# Nanobody mutations at a nucleotidyltransferase interface

The target is a nucleotidyltransferase domain protein from Lachnospiraceae.

Target sequence: MQTFANTGIKTEVIDEIISFAKKHDIHCVILFGSRARGDFKRTSDIDIAASGGDFDRFALDVDEETSTLLEFDIVDLDRDMQDALRESIRREGKILFEKV

Starting nanobody, numbered sequentially along the chain: DVQLVESGGGLVQPGGSLRLSCAASGFTLSDYRTGWFRQAPGKEREFIGAITSLRDKTWYEVSEKGRFTISRDNSKNTLYLQMNSLRPEDTAVYYCAAWKYRRYRPREEYWGQGTLVTVSS

Co-folded model of the target and the binder:
């Protein structure tokens, strides 16, 4: 089992994100930003990137049905994004879920 | 005309129980994540717990093994907070809130006016 202890994200919330990824046939979910780096504040957003499947329904479930007050910043890896953001995800991303 | 109204606050002795209600009007409460917050004198507002829209899953931040229980009655469009084994440090103004994420728009967020709970001899 991968450990995400240094992210400040409850295991229950990580499990919920993975469950929603499977529900909506998402291929990959990557944690990035301060919680992936380990320099987050208590109130920092949860930054995740996802590829494949029904991105919009996945993002809705994560925003509305996870057991946290923390806000999510959910980006679609299959769409254009600023070069700096794409590089940040590549450099610091941690895979939460990947379909085999 | 959207409104959340808390009721049920008051003075209670330590060890007592109190049930707070939050009645919603102008919208359907079960379409939102809904929850309870409190603010003690001189302190920042703190999250107590909430219930999700579709899964009806509850989660708590300040609960101490079931002292506080959140429930929602959709037929009455009302959220409840049952508080047991109350202590003087539970003295605060209690607020209910409803919120819903809206992608690419400011999230919808509604708050009640608050109801005062005083736990004292």
């Amino acid at each position: 089992m991968q450990t995400f202890a240094n992210t400040g994200i409850k295991t229950e919330v990580i499990d919920e994100i993975i469950s929603f990824a499977k529900k909506h046939d998402i291929h990959c979910v990557i944690l990035f930003g301060s919680r992936a780096r380990g320099d987050f504040k208590r109130t920092s957003d949860i930054d995740i990137a996802a590829s494949g499947g029904d991105f919009d329904r996945f993002a809705l479930d994560v925003d509305e049905e996870t057991s946290t007050l923390l806000e999510f910043d959910i980006v679609d890896l299959d769409r254009d994004m600023q070069d700096a953001l794409r590089e940040s995800i590549r450099r610091e991303g941690k895979i939460l879920f990947e379909k085999v | 005309d959207v409104q959340l109204v808390e009721s049920g606050g008051g003075l209670v002795q330590p060890g007592g129980s109190l049930r707070l209600s939050c009645a919603a009007s102008g919208f359907t409460l079960s379409d939102y994540r809904t929850g309870w917050f409190r603010q003690a004198p001189g302190k920042e507002r703190e999250f107590i717990g909430a219930i999700t829209s579709l899964r009806d899953k509850t989660w708590y931040e300040v609960s101490e093994k079931g002292r506080f229980t959140i429930s929602r009655d959709n037929s009455k469009n009302t959220l409840y907070l049952q508080m047991n084994s109350l202590r003087p440090e539970d003295t605060a103004v209690y607020y209910c809130a409803a919120w819903k994420y809206r992608r690419y728009r400011p999230r919808e967020e509604y708050w009640g006016q608050g109801t005062l709970v005083t736990v004292s001899s």

Every structure and binding outcome here is computed rather than measured.

## 1. L54->R and R55->F

With L54->R and R55->F in CDR2, the mutant is expected to be a far stronger binder. L54 touches only target E65, whereas R54 forms salt bridges with D61, E64 and E65. At 55, phenylalanine gives up arginine's salt bridge to target E16 but packs against F20, D61 and E65. Both plausibly suit this acidic helix and its aromatic neighbor, though their contributions cannot be separated. This mutant becomes the current lead.

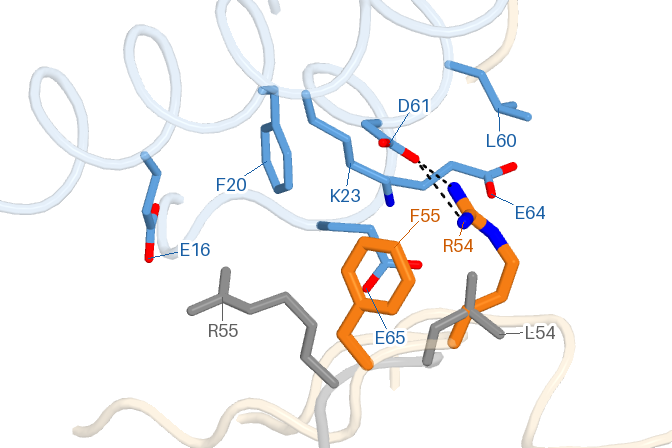
L54->R and R55->F near target F20, D61, E64 and E65, with old side chains gray, new ones orange and target residues blue. Throughout, dashed lines are the polar contacts of just the one model drawn; only those that persist from model to model count as bonds in the text.

## 2. F55->L

F55->L in CDR2 leaves predicted binding about the same, and the current lead keeps phenylalanine. Leucine loses target D61 but still rests against F20 and E65, suggesting that a sizeable hydrophobic side chain serves here even without a ring.

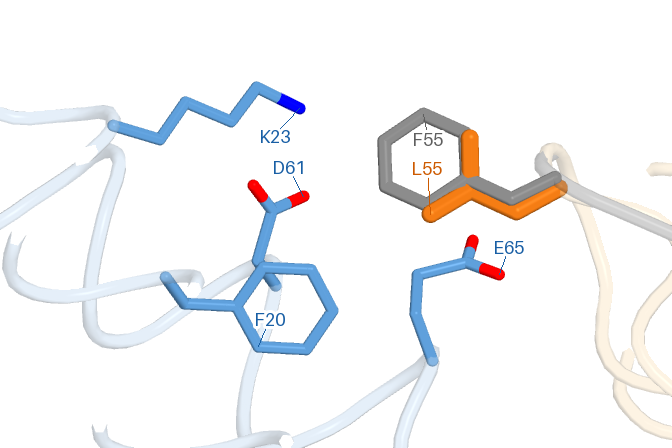
F55->L beside target F20, D61 and E65.

## 3. T52->K

The predicted effect of T52->K in CDR2 is strongly negative. Threonine sits against target E65 and hydrogen-bonds to it; with lysine, the model finds no reliable binding arrangement. Although the charge complements glutamate, the long side chain probably cannot fit where threonine does.

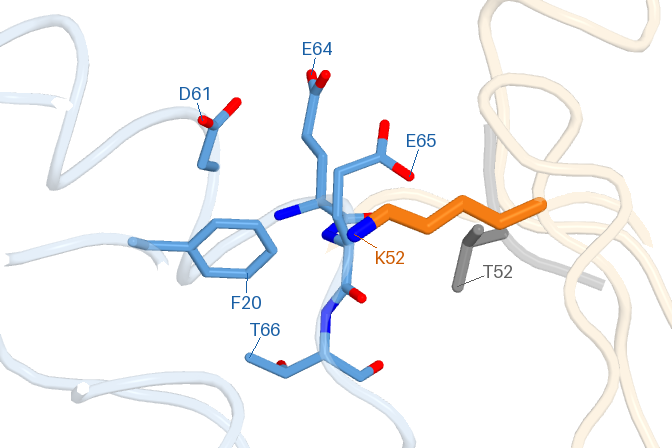
T52->K overlaid on the current lead's pose, near target E64, E65 and T66.

## 4. R107->Y

R107->Y in CDR3 makes the nanobody less likely to bind, by the model. Arginine forms a salt bridge with E71 on a target strand, while tyrosine finds no lasting partner. Losing that charge pair is the likely cost.

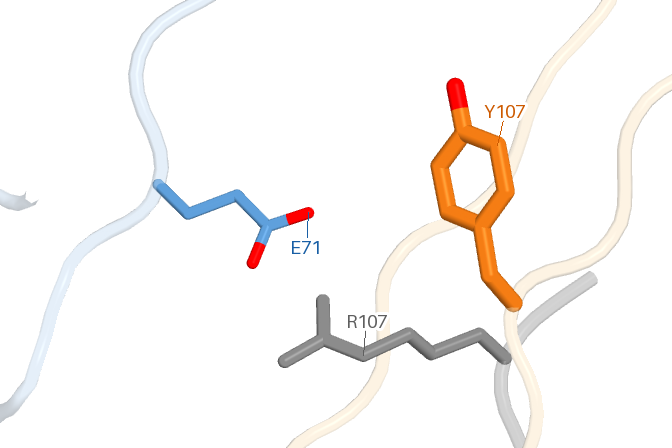
R107->Y beside target E71.

## 5. F55->T and Y101->R

Combining F55->T in CDR2 with Y101->R in CDR3 has a negative predicted effect. Threonine loses the packing against target F20 and D61 and only grazes E65. Arginine retains tyrosine's contact with target E71 and adds D63. The lost packing may outweigh that addition, but neither mutation is tested alone.

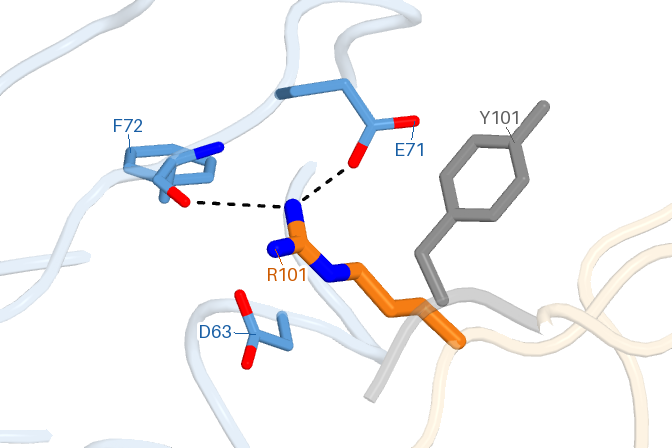
Y101->R near target D63, E71 and F72.

## 6. W59->G

With W59->G in CDR2, a much weaker binder is expected. Tryptophan lies against the target loop at S67 and T68, and the glycine mutant cannot be placed with confidence. Glycine removes a broad packing surface and loosens the backbone, either of which could matter.

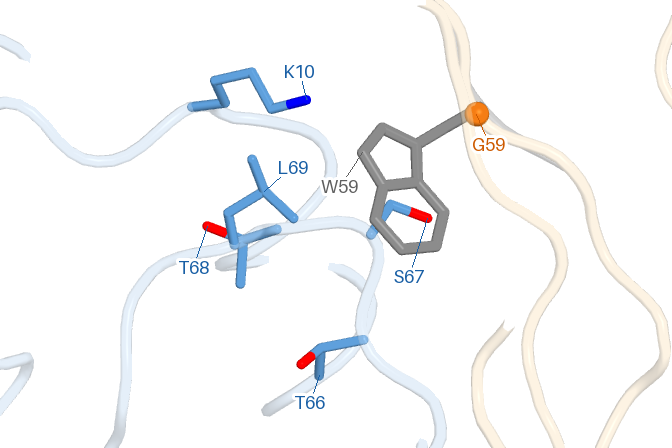
W59->G overlaid on the current lead's pose, near target S67, T68 and L69.

## 7. R107->I

R107->I in CDR3 is expected to give a weaker binder. Isoleucine merely brushes target E71, arginine's salt-bridge partner. Since aromatic and aliphatic replacements both fall short, this position appears to need positive charge more than bulk.

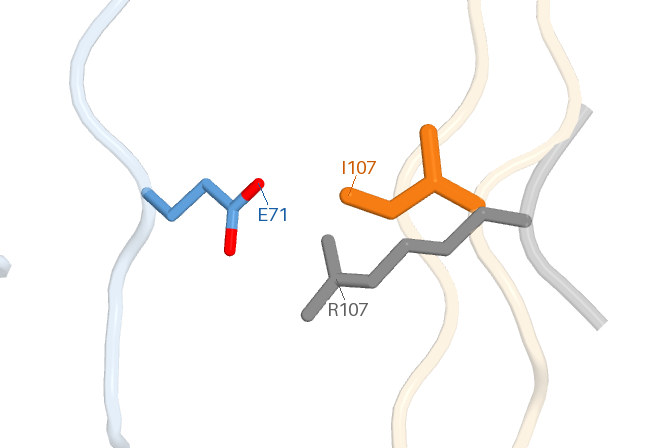
R107->I beside target E71.

## 8. R54->S and R103->W

The mutant carrying R54->S in CDR2 and R103->W in CDR3 is far less likely to bind, by the model. In the current lead, R54 pairs with target D61, E64 and E65, and R103 with target D56. Neither replacement can form salt bridges, and no convincing complex emerges. Lost charge is a reasonable explanation, though either mutation could be responsible.

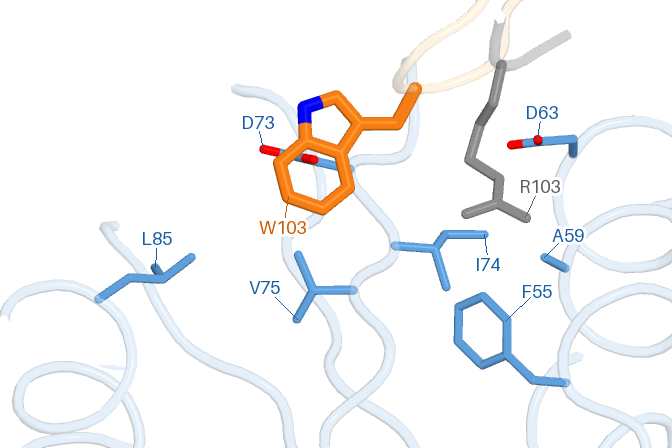
R103->W near target F55, D63, D73 and I74.

## 9. S53->F

For S53->F in CDR2, the predicted effect is negative. Phenylalanine leans on target E64, but serine's backbone hydrogen bond to E65 disappears, as does the packing of binder K57 against target E16. The ring may nudge the loop out of position.

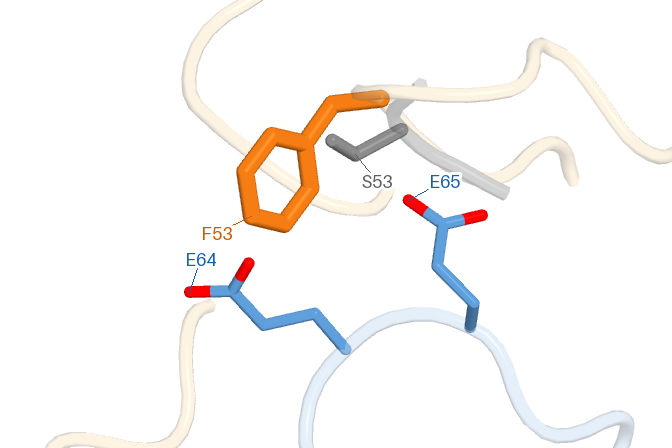
S53->F beside target E64 and E65.

## 10. F55->S

F55->S in CDR2 yields what is expected to be a far weaker binder. The ring that covers target F20, D61 and E65 is gone, and the pose becomes uncertain. Given that leucine is tolerated, serine is probably too small and polar for this patch.

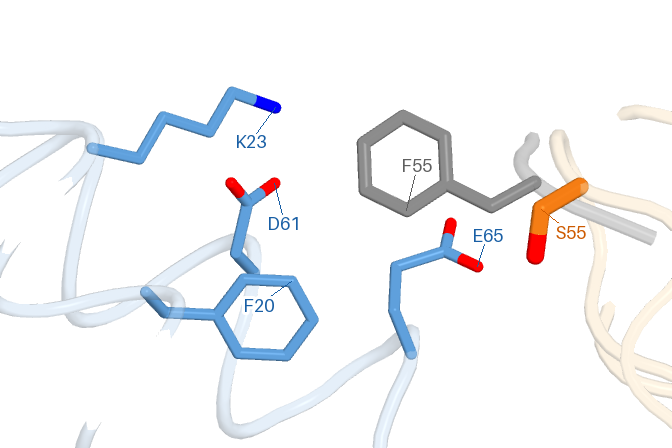
F55->S overlaid on the current lead's pose, near target F20, D61 and E65.

## 11. Y101->F

The predicted effect of Y101->F in CDR3 is neutral, so the current lead stands. Both rings pack against target E71, which suggests that the tyrosine hydroxyl contributes little.

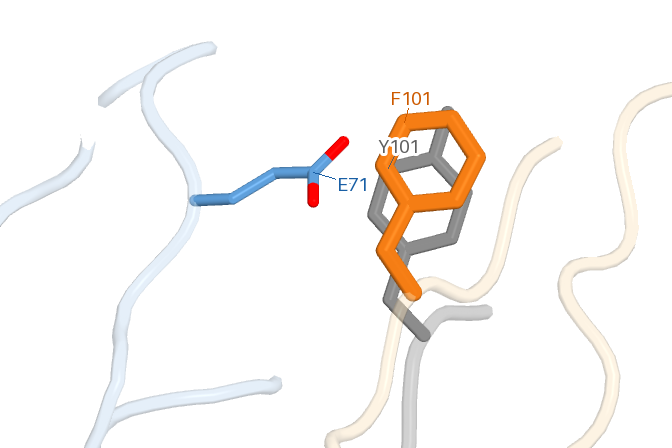
Y101->F beside target E71.

## 12. K57->P

After K57->P in CDR2, binding is much less likely, by the model. Lysine bridges E12 and E16 on a target helix, whereas the proline mutant has no dependable pose. Proline both removes the charge and constrains the backbone, so the cause may be twofold.

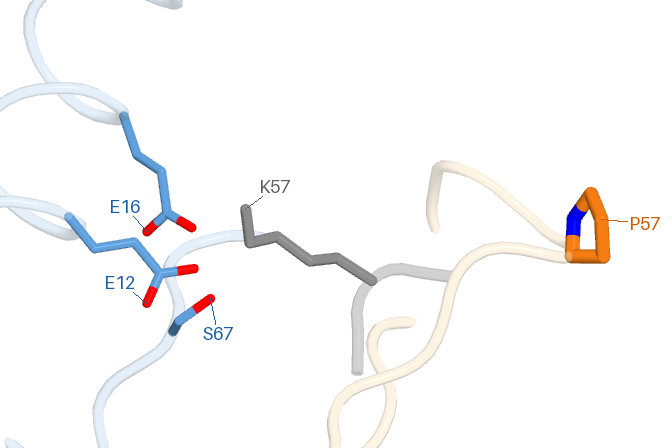
K57->P overlaid on the current lead's pose, near target E12, E16 and S67.

## 13. Y104->M

Y104->M in CDR3 makes no appreciable difference to predicted binding and is not carried forward. Neither residue maintains contact with the target, consistent with a position outside the working interface.

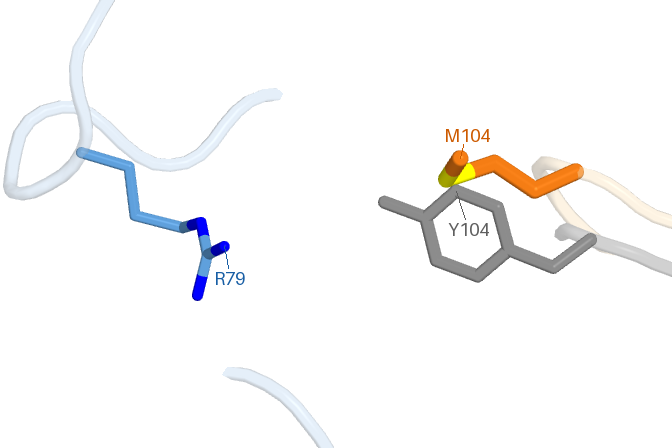
Y104->M with target R79.

## 14. K57->R

With K57->R in CDR2, the mutant is about as likely to bind as the current lead, by the model. Arginine keeps the salt bridge to target E16 and loses E12, while binder R103 gains one to target D73. Preserving the positive charge seems sufficient, and lysine stays.

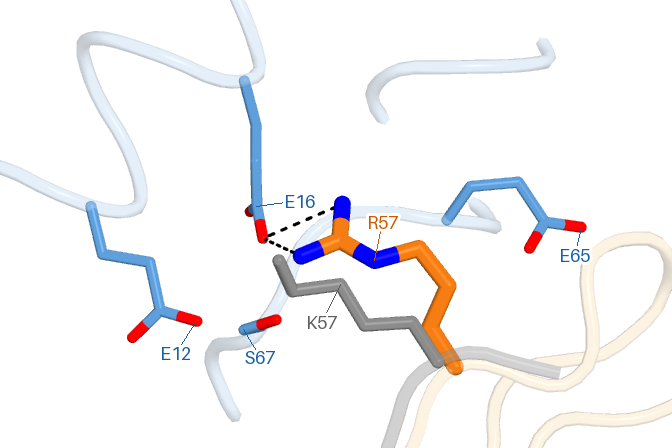
K57->R near target E12 and E16.

## 15. R33->S

R33->S in CDR1 has a large negative predicted effect. Arginine hydrogen-bonds to the target backbone at D63, T66 and T68 and lies against E64. With serine, the model cannot settle on a complex, presumably because so short a side chain cannot reach those backbone oxygens.

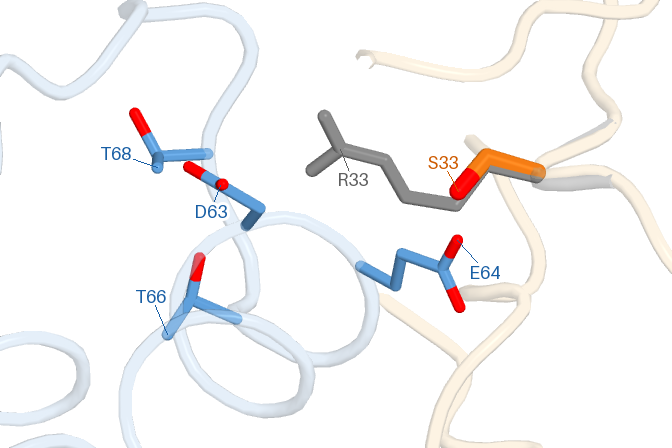
R33->S overlaid on the current lead's pose, near target D63, E64, T66 and T68.

## 16. R33->K

R33->K, at the same position, is expected to give a stronger binder. Lysine preserves arginine's contacts and adds a hydrogen bond to target T66, while binder S53 gains a backbone-to-backbone hydrogen bond with target E64. The compact ammonium group may fit among the backbone oxygens more neatly than guanidinium does. This mutant becomes the current lead.

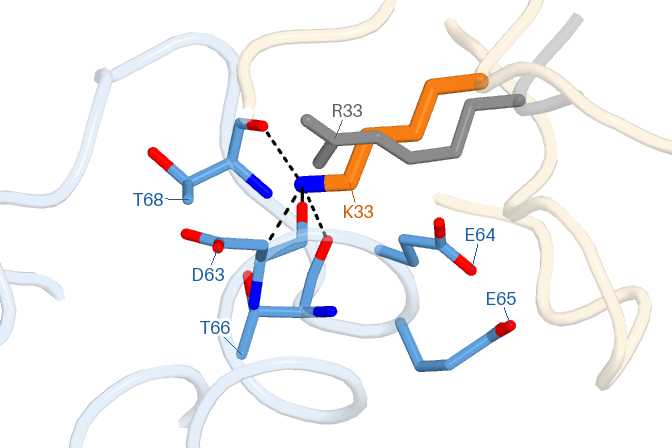
R33->K near target D63, E64, T66 and T68.

## 17. Y101->K

The predicted effect of Y101->K in CDR3 is positive, and the mutation is kept. Tyrosine rests on target E71; lysine instead lies along D63 and hydrogen-bonds to the backbone of F72. Binder R103 loses its packing against target I74, but a new hydrogen bond and a positive charge in acidic surroundings plausibly more than compensate.

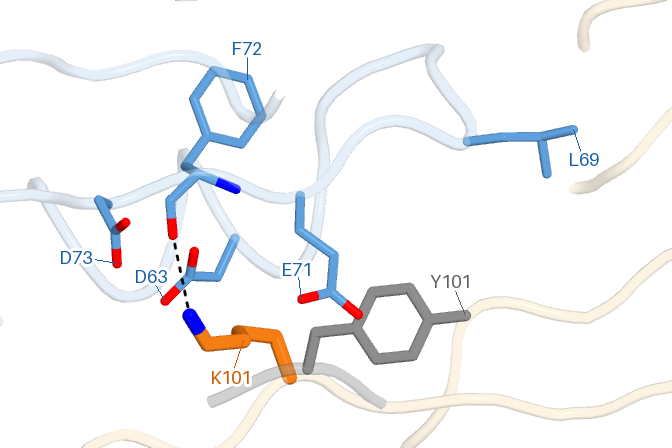
Y101->K near target D63, E71 and F72.

## The final design and what the target wants

The best design overall carries R33->K, L54->R, R55->F and Y101->K, and is expected to be a far stronger binder than the start.

Final sequence: DVQLVESGGGLVQPGGSLRLSCAASGFTLSDYKTGWFRQAPGKEREFIGAITSRFDKTWYEVSEKGRFTISRDNSKNTLYLQMNSLRPEDTAVYYCAAWKKRRYRPREEYWGQGTLVTVSS

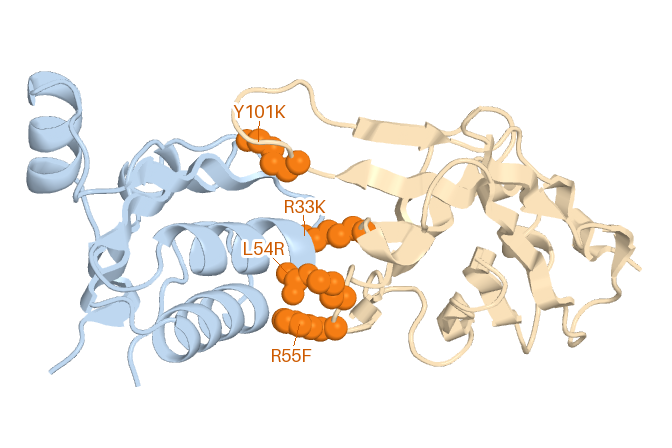
The whole final complex, with the target pale blue, the binder pale orange and side chains that differ from the start as orange spheres.

The predictions favor well-placed positive charge against this acidic surface: binder R54 facing target D61, E64 and E65, lysine or arginine at 57 facing target E16, and binder R107 facing target E71. They also favor lysine at binder positions 33 and 101, where it donates hydrogen bonds to the target backbone.

For packing, the model prefers phenylalanine or leucine at binder position 55 against target F20, and tryptophan at 59 against target S67 and T68. Binder F37, F47 and W99 gather around target L69, although no mutant tests them.

The predictions argue against enlarging binder T52 or S53, even with a complementary charge at 52. They also disfavor small residues at 33, 55 or 59, proline at 57, and uncharged replacements at 107.